Side chains at a minibinder's interface with a DUF664 protein

The surface we are looking at combines helices rich in aromatic residues and histidines with loops that mix hydrophobic and charged side chains. It belongs to a DUF664 domain-containing protein from Bacteroidota, and a three-helix minibinder of 64 residues covers it.

The target sequence, possibly a single domain: MNEIEKSSRRSFIGKTLALTSTLALTSLAFKPSERDNTIEEGLFMIGPRKGYTPLIGTLVSMLENMTSQVKQTIRDFTVEELDYQFDENANTIGALILHITSSEKFHQIGTLENRPLNEEELKFWYPARNLSDPSSKTIKGNEIEYYLKIMDAVRKDSLAGLKEKDDTWLLSLDEFVSTSEVPINKFWRWFHACEHMSNHNGQIKFLKSRLPLNKKD

The starting binder: MKPTPAQARPLIDDFQSTPEEREESLRLYREFLAAFEADPNSPEAKEAKDRLIRGRIEAVMRRS

In silico complex, binder last:
């Protein structure tokens, strides 16, 4: 679109630049396309999403893309694979899946509800949030569907909350974690949810390649 | 001394903390939770939040 219209103006630049410049101010008025009619959605189309303001929709598209990648990585693990620990200090794949989800949960509650997790929420999420704590060992014996249901439930609440917000809110400081020394906006927290998923997806892929039951054939 | 953005990142992500630093962070979190539940807008809740955040920054800076 932009390239072809510009070519008709640019082809005259060498000899009629002054006239072309004057005419270009009046002859190629491009109107921004209407959001509802021109929003291209798709897994690899990072950008606006229908029903969200532009930056929030872009964030949603990134969350959807990253979750698609995580789900592709984890979809077929058995309970034994999810619980595998190659040494006494290794995180399991199951614990890493909940760890990914716990990060989103903390950002969700902090940004959307302006509060810390309460004690019941903390009891559930802390073992996954802090994998070095002995309580993380309780994350075992679960089918892949257990993890997928929790991921989906947390994301459903995230999307419902984000739908109620706008780009001004997203760009505003997050009073829960910001300090005067280190200002942090809400967008950074949600970007970190994406970044965090990507980092741990890489760790899960590494563990997958080291499983004693790995079927690389 | 002000932390760099890279040093401040552990405030939200515990991944690179020692077990002891994570236990201290949980203790401070629960202090904040208790103060917040009593009165979210109180000076006590704000001070407890500041202790939690600063404790995390200090732990990161000691490690470097």
């Amino acid at each position: 679109m932009n390239e072809i219209e510009k070519s008709s103006r640019r082809s005259f630049i060498g000899k009629t630049l002054a006239l072309t410049s004057t005419l270009a101010l009046t002859s190629l008025a491009f109107k921004p396309s209407e959001r509802d009619n021109t929003i291209e959605e798709g897994l690899f189309m990072i950008g606006p999403r229908k029903g969200y303001t532009p930056l929030i929709g872009t964030l949603v598209s990134m969350l959807e893309n990253m979750t698609s990648q995580v789900k592709q990585t984890i979809r077929d693990f058995t309970v034994e694979e999810l619980d595998y620990q190659f040494d006494e200090n290794a995180n399991t794949i199951g614990a890493l899946i909940l760890h990914i989800t716990s990060s989103e949960k903390f950002h969700q509650i902090g940004t959307l509800e302006n509060r810390p997790l309460n004690e019941e929420e903390l009891k559930f999420w802390y073992p996954a949030r802090n994998l070095s704590d002995p309580s993380s060992k309780t994350i075992k014996g679960n089918e892949i569907e257990y993890y997928l249901k929790i991921m989906d439930a947390v994301r459903k609440d995230s999307l419902a909350g984000l739908k109620e917000k706008d780009d001004t809110w997203l760009l505003s400081l997050d009073e829960f974690v910001s300090t005067s020394e280190v200002p942090i906006n809400k967008f950074w927290r949600w970007f970190h949810a994406c970044e965090h998923m990507s980092n741990h997806n890489g760790q899960i892929k590494f563990l997958k390649s080291r499983l004693p039951l790995n079927k690389k054939d | 001394m002000k932390p760099t953005p890279a040093q401040a990142r552990p405030l939200i992500d515990d991944f690179q903390s020692t077990p002891e630093e994570r236990e201290e962070s949980l203790r401070l979190y629960r202090e904040f939770l208790a103060a917040f539940e009593a009165d979210p807008n109180s000076p006590e809740a704000k001070e407890a939040k500041d202790r939690l955040i600063r404790g995390r920054i200090e732990a990161v800076m000691r490690r470097s």

The binder's first helix lies against the target's Trp188 and His192, its second runs along Pro116, Glu119 and Leu122, and its third reaches Phe176. Every structure, and every gain, loss or tie, is computed rather than measured. Each round edits the best design so far, which we call the template.

Round 1. D14P with L26R is predicted to diminish binding sharply. No reliable complex emerges. In helix 2, binder Leu26 had rested on the target's Leu122 and Tyr126, while loop residue Asp14 only grazed the target. Proline may strain the loop, or arginine may suit that hydrophobic patch poorly.

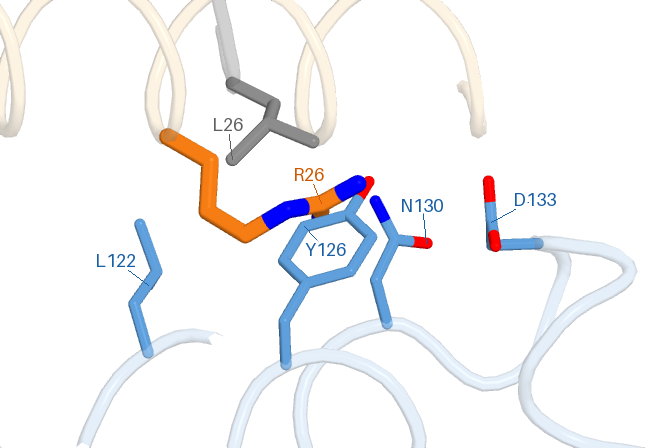
L26R laid onto the earlier pose near target Leu122 and Tyr126, with old side chains gray, new ones orange and target residues blue. The close-ups each come from a single predicted structure, whose polar contacts are dashed; the text counts only contacts that most of the models share.

Round 2. Y29H and F32I are also predicted to diminish binding greatly. The binder can no longer be placed with confidence. Its Tyr29 and Phe32 had both leaned on target Pro116, with Phe32 also reaching Phe176. Two aromatic side chains shrink at once, so we cannot yet blame either.

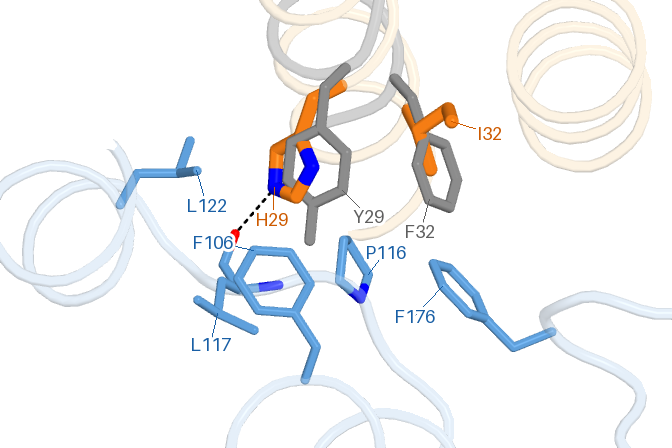
Y29H and F32I with target Phe106, Pro116, Leu117 and Phe176.

Round 3. A8I with A45V is predicted to boost binding, and both enter the template. In helix 1, binder Ile8 meets target Val182 as alanine did, presumably with more hydrophobic surface, and binder Asp13 gains contacts with target Ser103 and His196. Position 45 makes no lasting contact, though neither edit is tested alone.

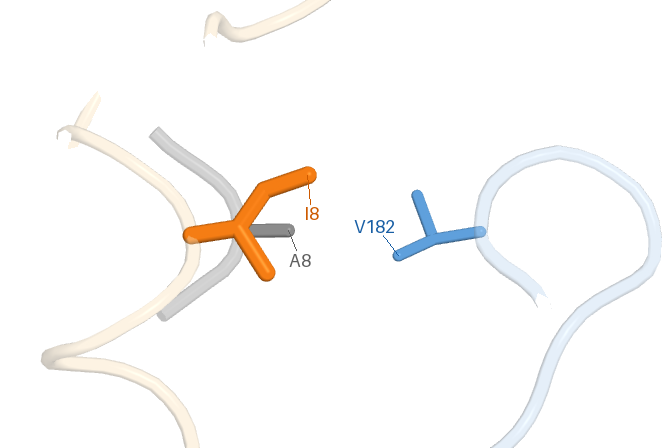
A8I beside target Val182.

Round 4. R9Y, V45A, K49R and E58D are predicted to leave binding about unchanged, so the template stays. Binder Tyr9 trades arginine's salt bridge to target Glu195 for contacts with His107, Val177 and Arg189. The pose shifts, and binder Ile12 loses target Val177 and Trp188. Gains and losses may cancel.

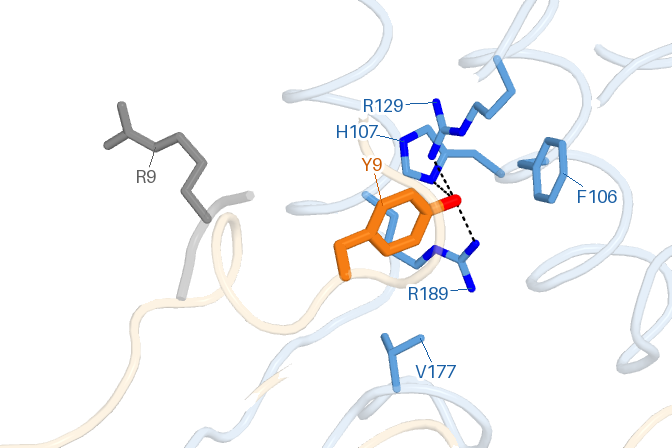
R9Y near target His107, Val177 and Arg189, with the old binder laid onto the new pose.

Round 5. Together, D14E and K49A are predicted to diminish binding. In this template, binder Asp14 hydrogen-bonds to target His99 and His200, whereas the longer glutamate does not. In helix 3, alanine gives up Lys49's hold on target Phe176 and the Glu175 backbone, and the binder moves.

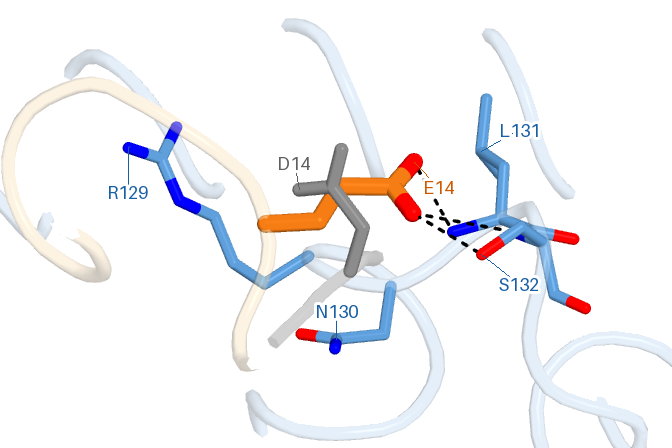
D14E near target Arg129 to Ser132, with the old binder laid onto the new pose.

Round 6. The pair D13E and L26I is predicted to diminish binding. Binder Ile26 keeps leucine's partners, which turns suspicion toward position 13. Aspartate there had engaged the target's Ser103, Arg129, His192 and His196, but glutamate keeps only His192. The charge is the same, so length seems to matter.

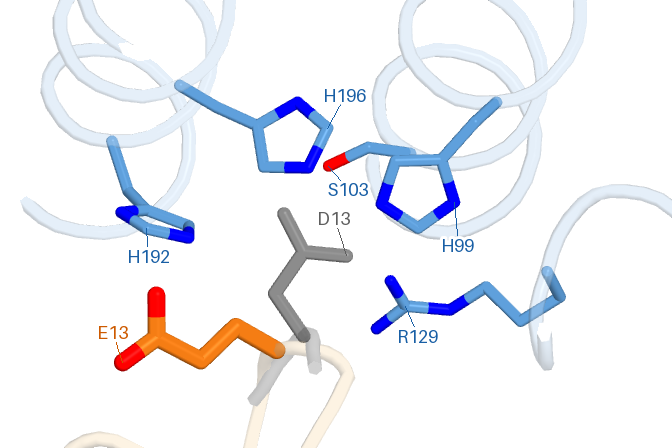
D13E among target Ser103, Arg129, His192 and His196.

Round 7. R30Y and L33P are predicted to diminish binding severely. We get no dependable pose. Tyrosine cannot reproduce binder Arg30's salt bridge to target Glu119. Proline removes Leu33's contact with target Pro116, Asn118 and Glu119, and probably disrupts helix 2.

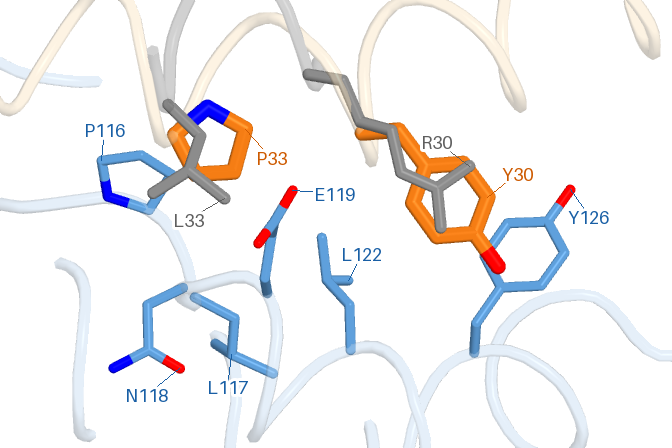
L33P and R30Y near target Pro116, Asn118 and Glu119.

Round 8. Combining R9I, D14E, L26R and K49R is predicted to diminish binding. Binder Ile9 touches target Trp188 but forfeits the Glu195 salt bridge, and Glu14 again misses the histidines. Binder Arg49 keeps lysine's partners, while Arg26 pairs with target Asp133. So arginine can fit at 26, which points toward the proline in round 1.

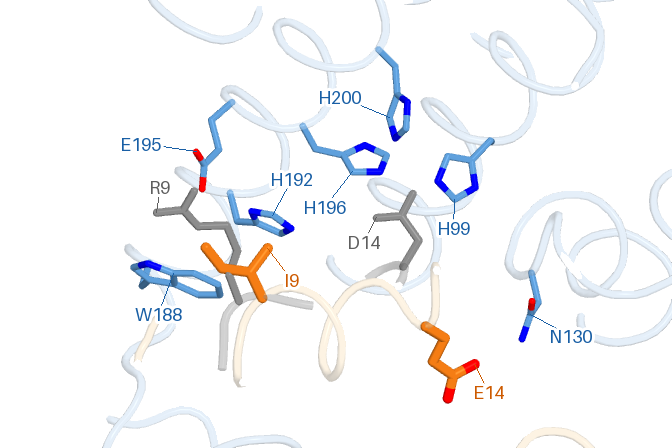
D14E and R9I with target His99, Trp188, Glu195 and His200.

Round 9. With L26A, L33T, E37K and K49W, predicted binding diminishes greatly. No convincing complex forms. Both binder leucines had supplied hydrophobic contact along helix 2, and their smaller replacements likely supply less. The charge reversal at peripheral position 37 and the bulky tryptophan facing target Phe176 may also contribute.

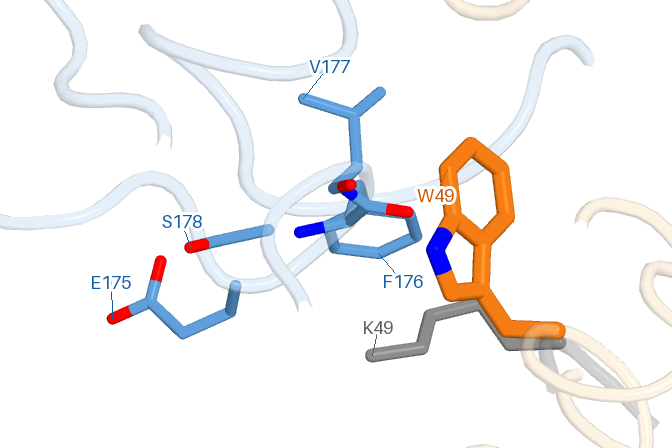
K49W laid onto the earlier pose near target Glu175 and Phe176.

Round 10. I12V with R30Q is predicted to diminish binding drastically. The placement again becomes uncertain. Valine offers less bulk where binder Ile12 met target Val177, Trp188 and His192, and neutral glutamine cannot form a salt bridge with target Glu119.

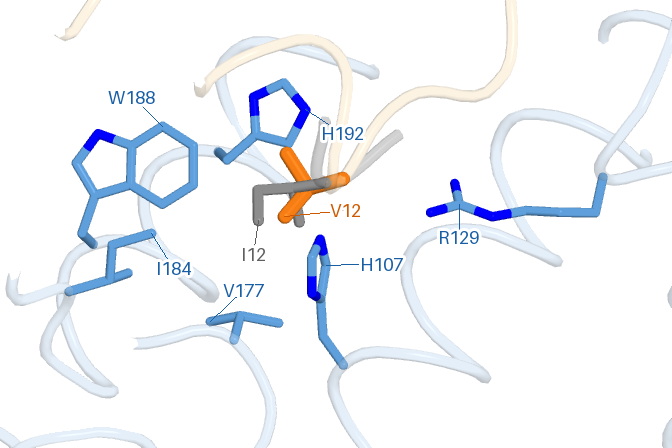
I12V near target Val177, Trp188 and His192.

Round 11. I12L and Y29H are predicted to boost binding, giving a new template. Binder Leu12 reaches target Phe106 and His107 while keeping Val177 and Trp188, perhaps because leucine branches farther from the backbone. Binder His29 lets go of Phe106 but preserves tyrosine's hydrogen bond to the target's Leu117 backbone. Histidine is tolerated here, making F32I the likelier problem in round 2.

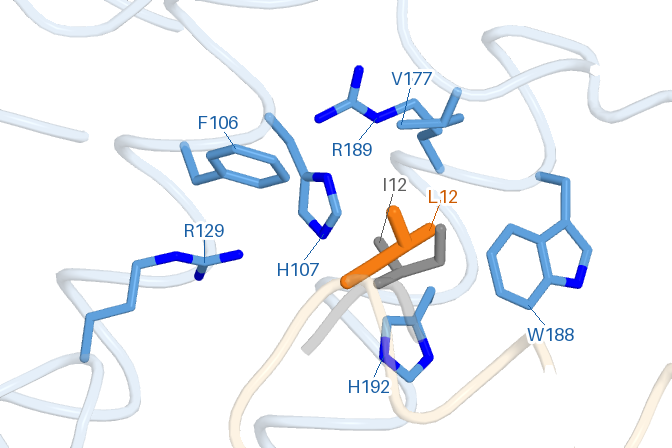
I12L among target Phe106, His107, Val177 and Trp188.

Round 12. I8F, L11M, F32I and L33A are predicted to diminish binding steeply. No trustworthy pose remains. Binder Phe32 and Leu33 had both covered target Pro116, and each has now been trimmed in more than one large loss. Phenylalanine might also crowd target Val182, whereas binder Leu11 had hardly any contact to lose.

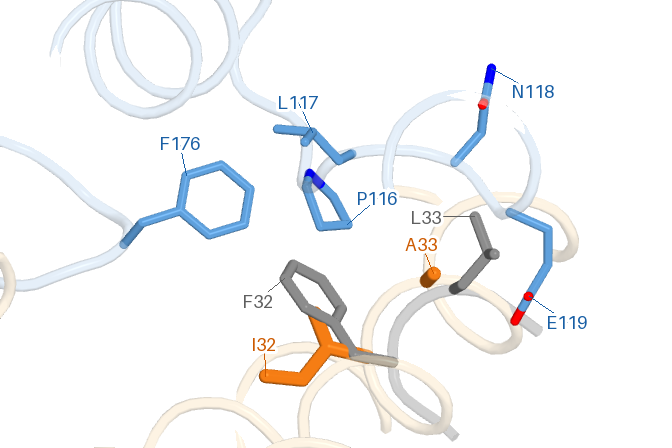
L33A and F32I near target Pro116, Glu119 and Phe176.

Round 13. L12I plus D13L is predicted to diminish binding. Binder Ile12 retains target Trp188 but loses Phe106, His107 and Val177. Binder Leu13 still lies against the target histidines, yet its side chain can supply neither aspartate's hydrogen bonds nor its salt bridge to Arg129.

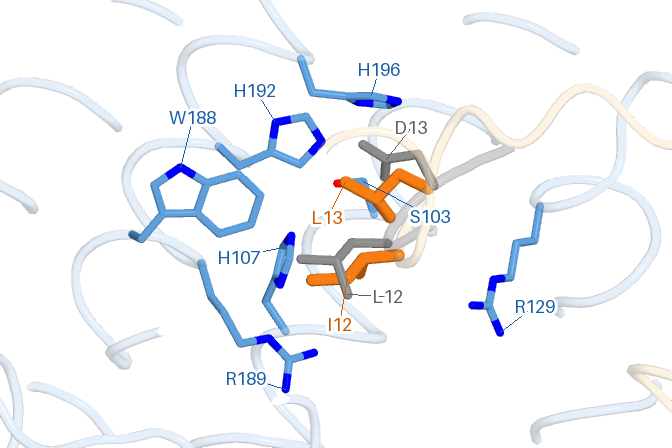
L12I and D13L with target His107, Arg129, Trp188 and His192.

Round 14. Q16N with R30E is predicted to diminish binding by a wide margin. Binder loop position 16 merely brushes target Ser132 before and after. Position 30, however, loses its salt bridge and now carries the same charge as target Glu119, making it the more plausible cause.

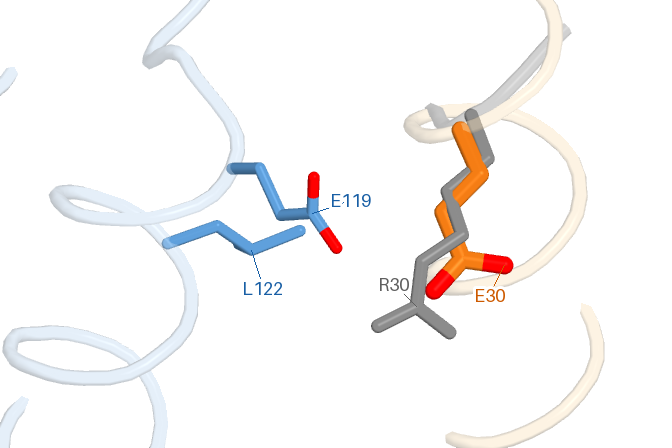
R30E near target Glu119 and Leu122.

Round 15. P10K, F15P, F36W and E47A are predicted to boost binding, and all are carried forward. Of these, only binder Trp36 holds steady contact, lying on target Arg115 and Pro116 as phenylalanine did, with a broader ring. Binder Ile8 gains target Ile184, but Asp13 loses its Arg129 salt bridge and Ser103 hydrogen bond. The contacts do not clearly explain the gain.

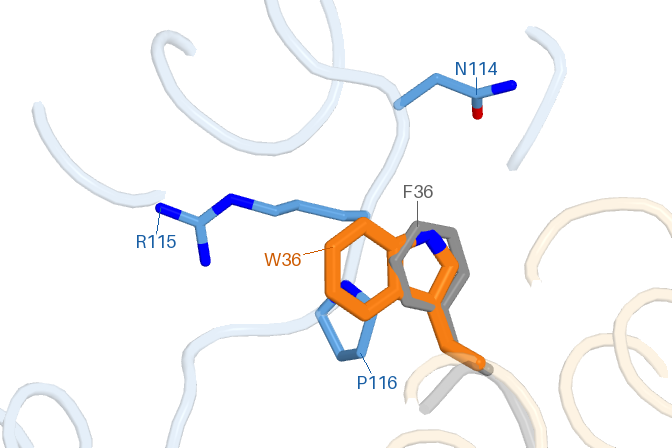
F36W beside target Arg115 and Pro116.

Round 16. R9F, L12V, D14E and L52N are predicted to diminish binding. Binder Phe9 and Val12 keep target Trp188, but the Glu195 salt bridge and the contacts with His107 and Val177 disappear. Polar Asn52 loses the hold leucine had on target Phe176. A new hydrogen bond from binder Glu14 to target Ser132 apparently cannot compensate.

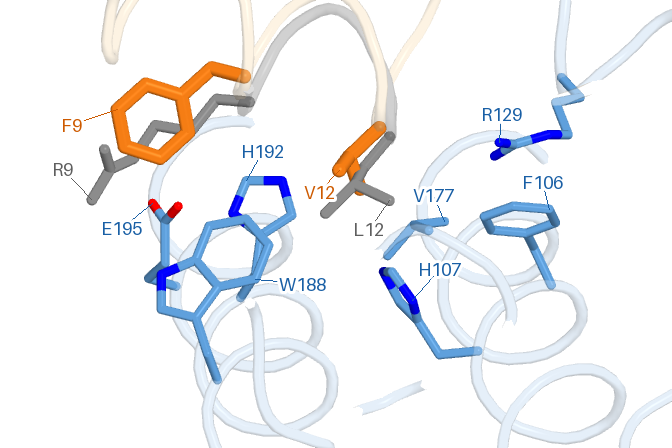
L12V and R9F with target His107, Val177, Trp188 and Glu195.

The best design is therefore the template from round 15, carrying A8I, P10K, I12L, F15P, Y29H, F36W, A45V and E47A. It is predicted to bind far better than the starting binder, with a confidently modelled interface.

Its sequence: MKPTPAQIRKLLDDPQSTPEEREESLRLHREFLAAWEADPNSPEVKAAKDRLIRGRIEAVMRRS

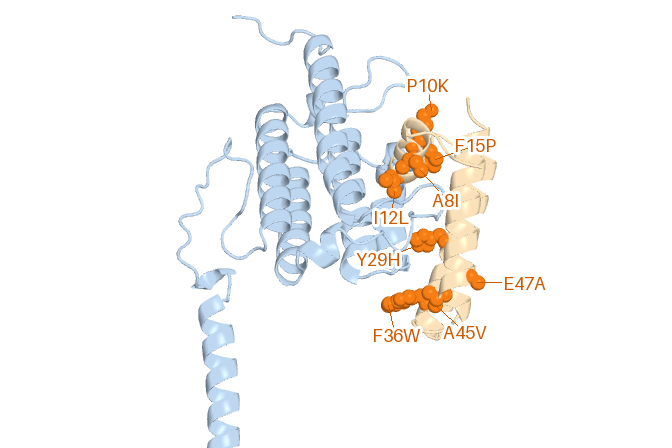
The final complex, with the target pale blue, the binder pale orange and side chains that differ from the start as orange spheres.

So what does this target want? Because edits came in groups, each preference is an inference. On binder helix 1, the predictions favor isoleucine at 8 against target Val182 and Ile184, and leucine at 12 against His107, Val177 and Trp188. They favor a short aspartate at 13 beside target His192 and His196. Arg9 pairs with target Glu195, though tyrosine appears tolerable with a shifted pose.

On helix 2, they favor Arg30 opposite target Glu119, since every replacement accompanies a large predicted loss. Binder Leu26 covers target Leu122 and Tyr126, and histidine or tyrosine at 29 hydrogen-bonds to the Leu117 backbone. Binder Phe32, Leu33 and a large aromatic at 36 surround target Pro116. On helix 3, Lys49, Leu52 and Ile53 cover target Phe176.

The predictions argue against shrinking the side chains at binder positions 12, 32 and 33, lengthening the aspartates at 13 and 14, putting proline in the middle of helix 2, and above all giving up the positive charge at 30.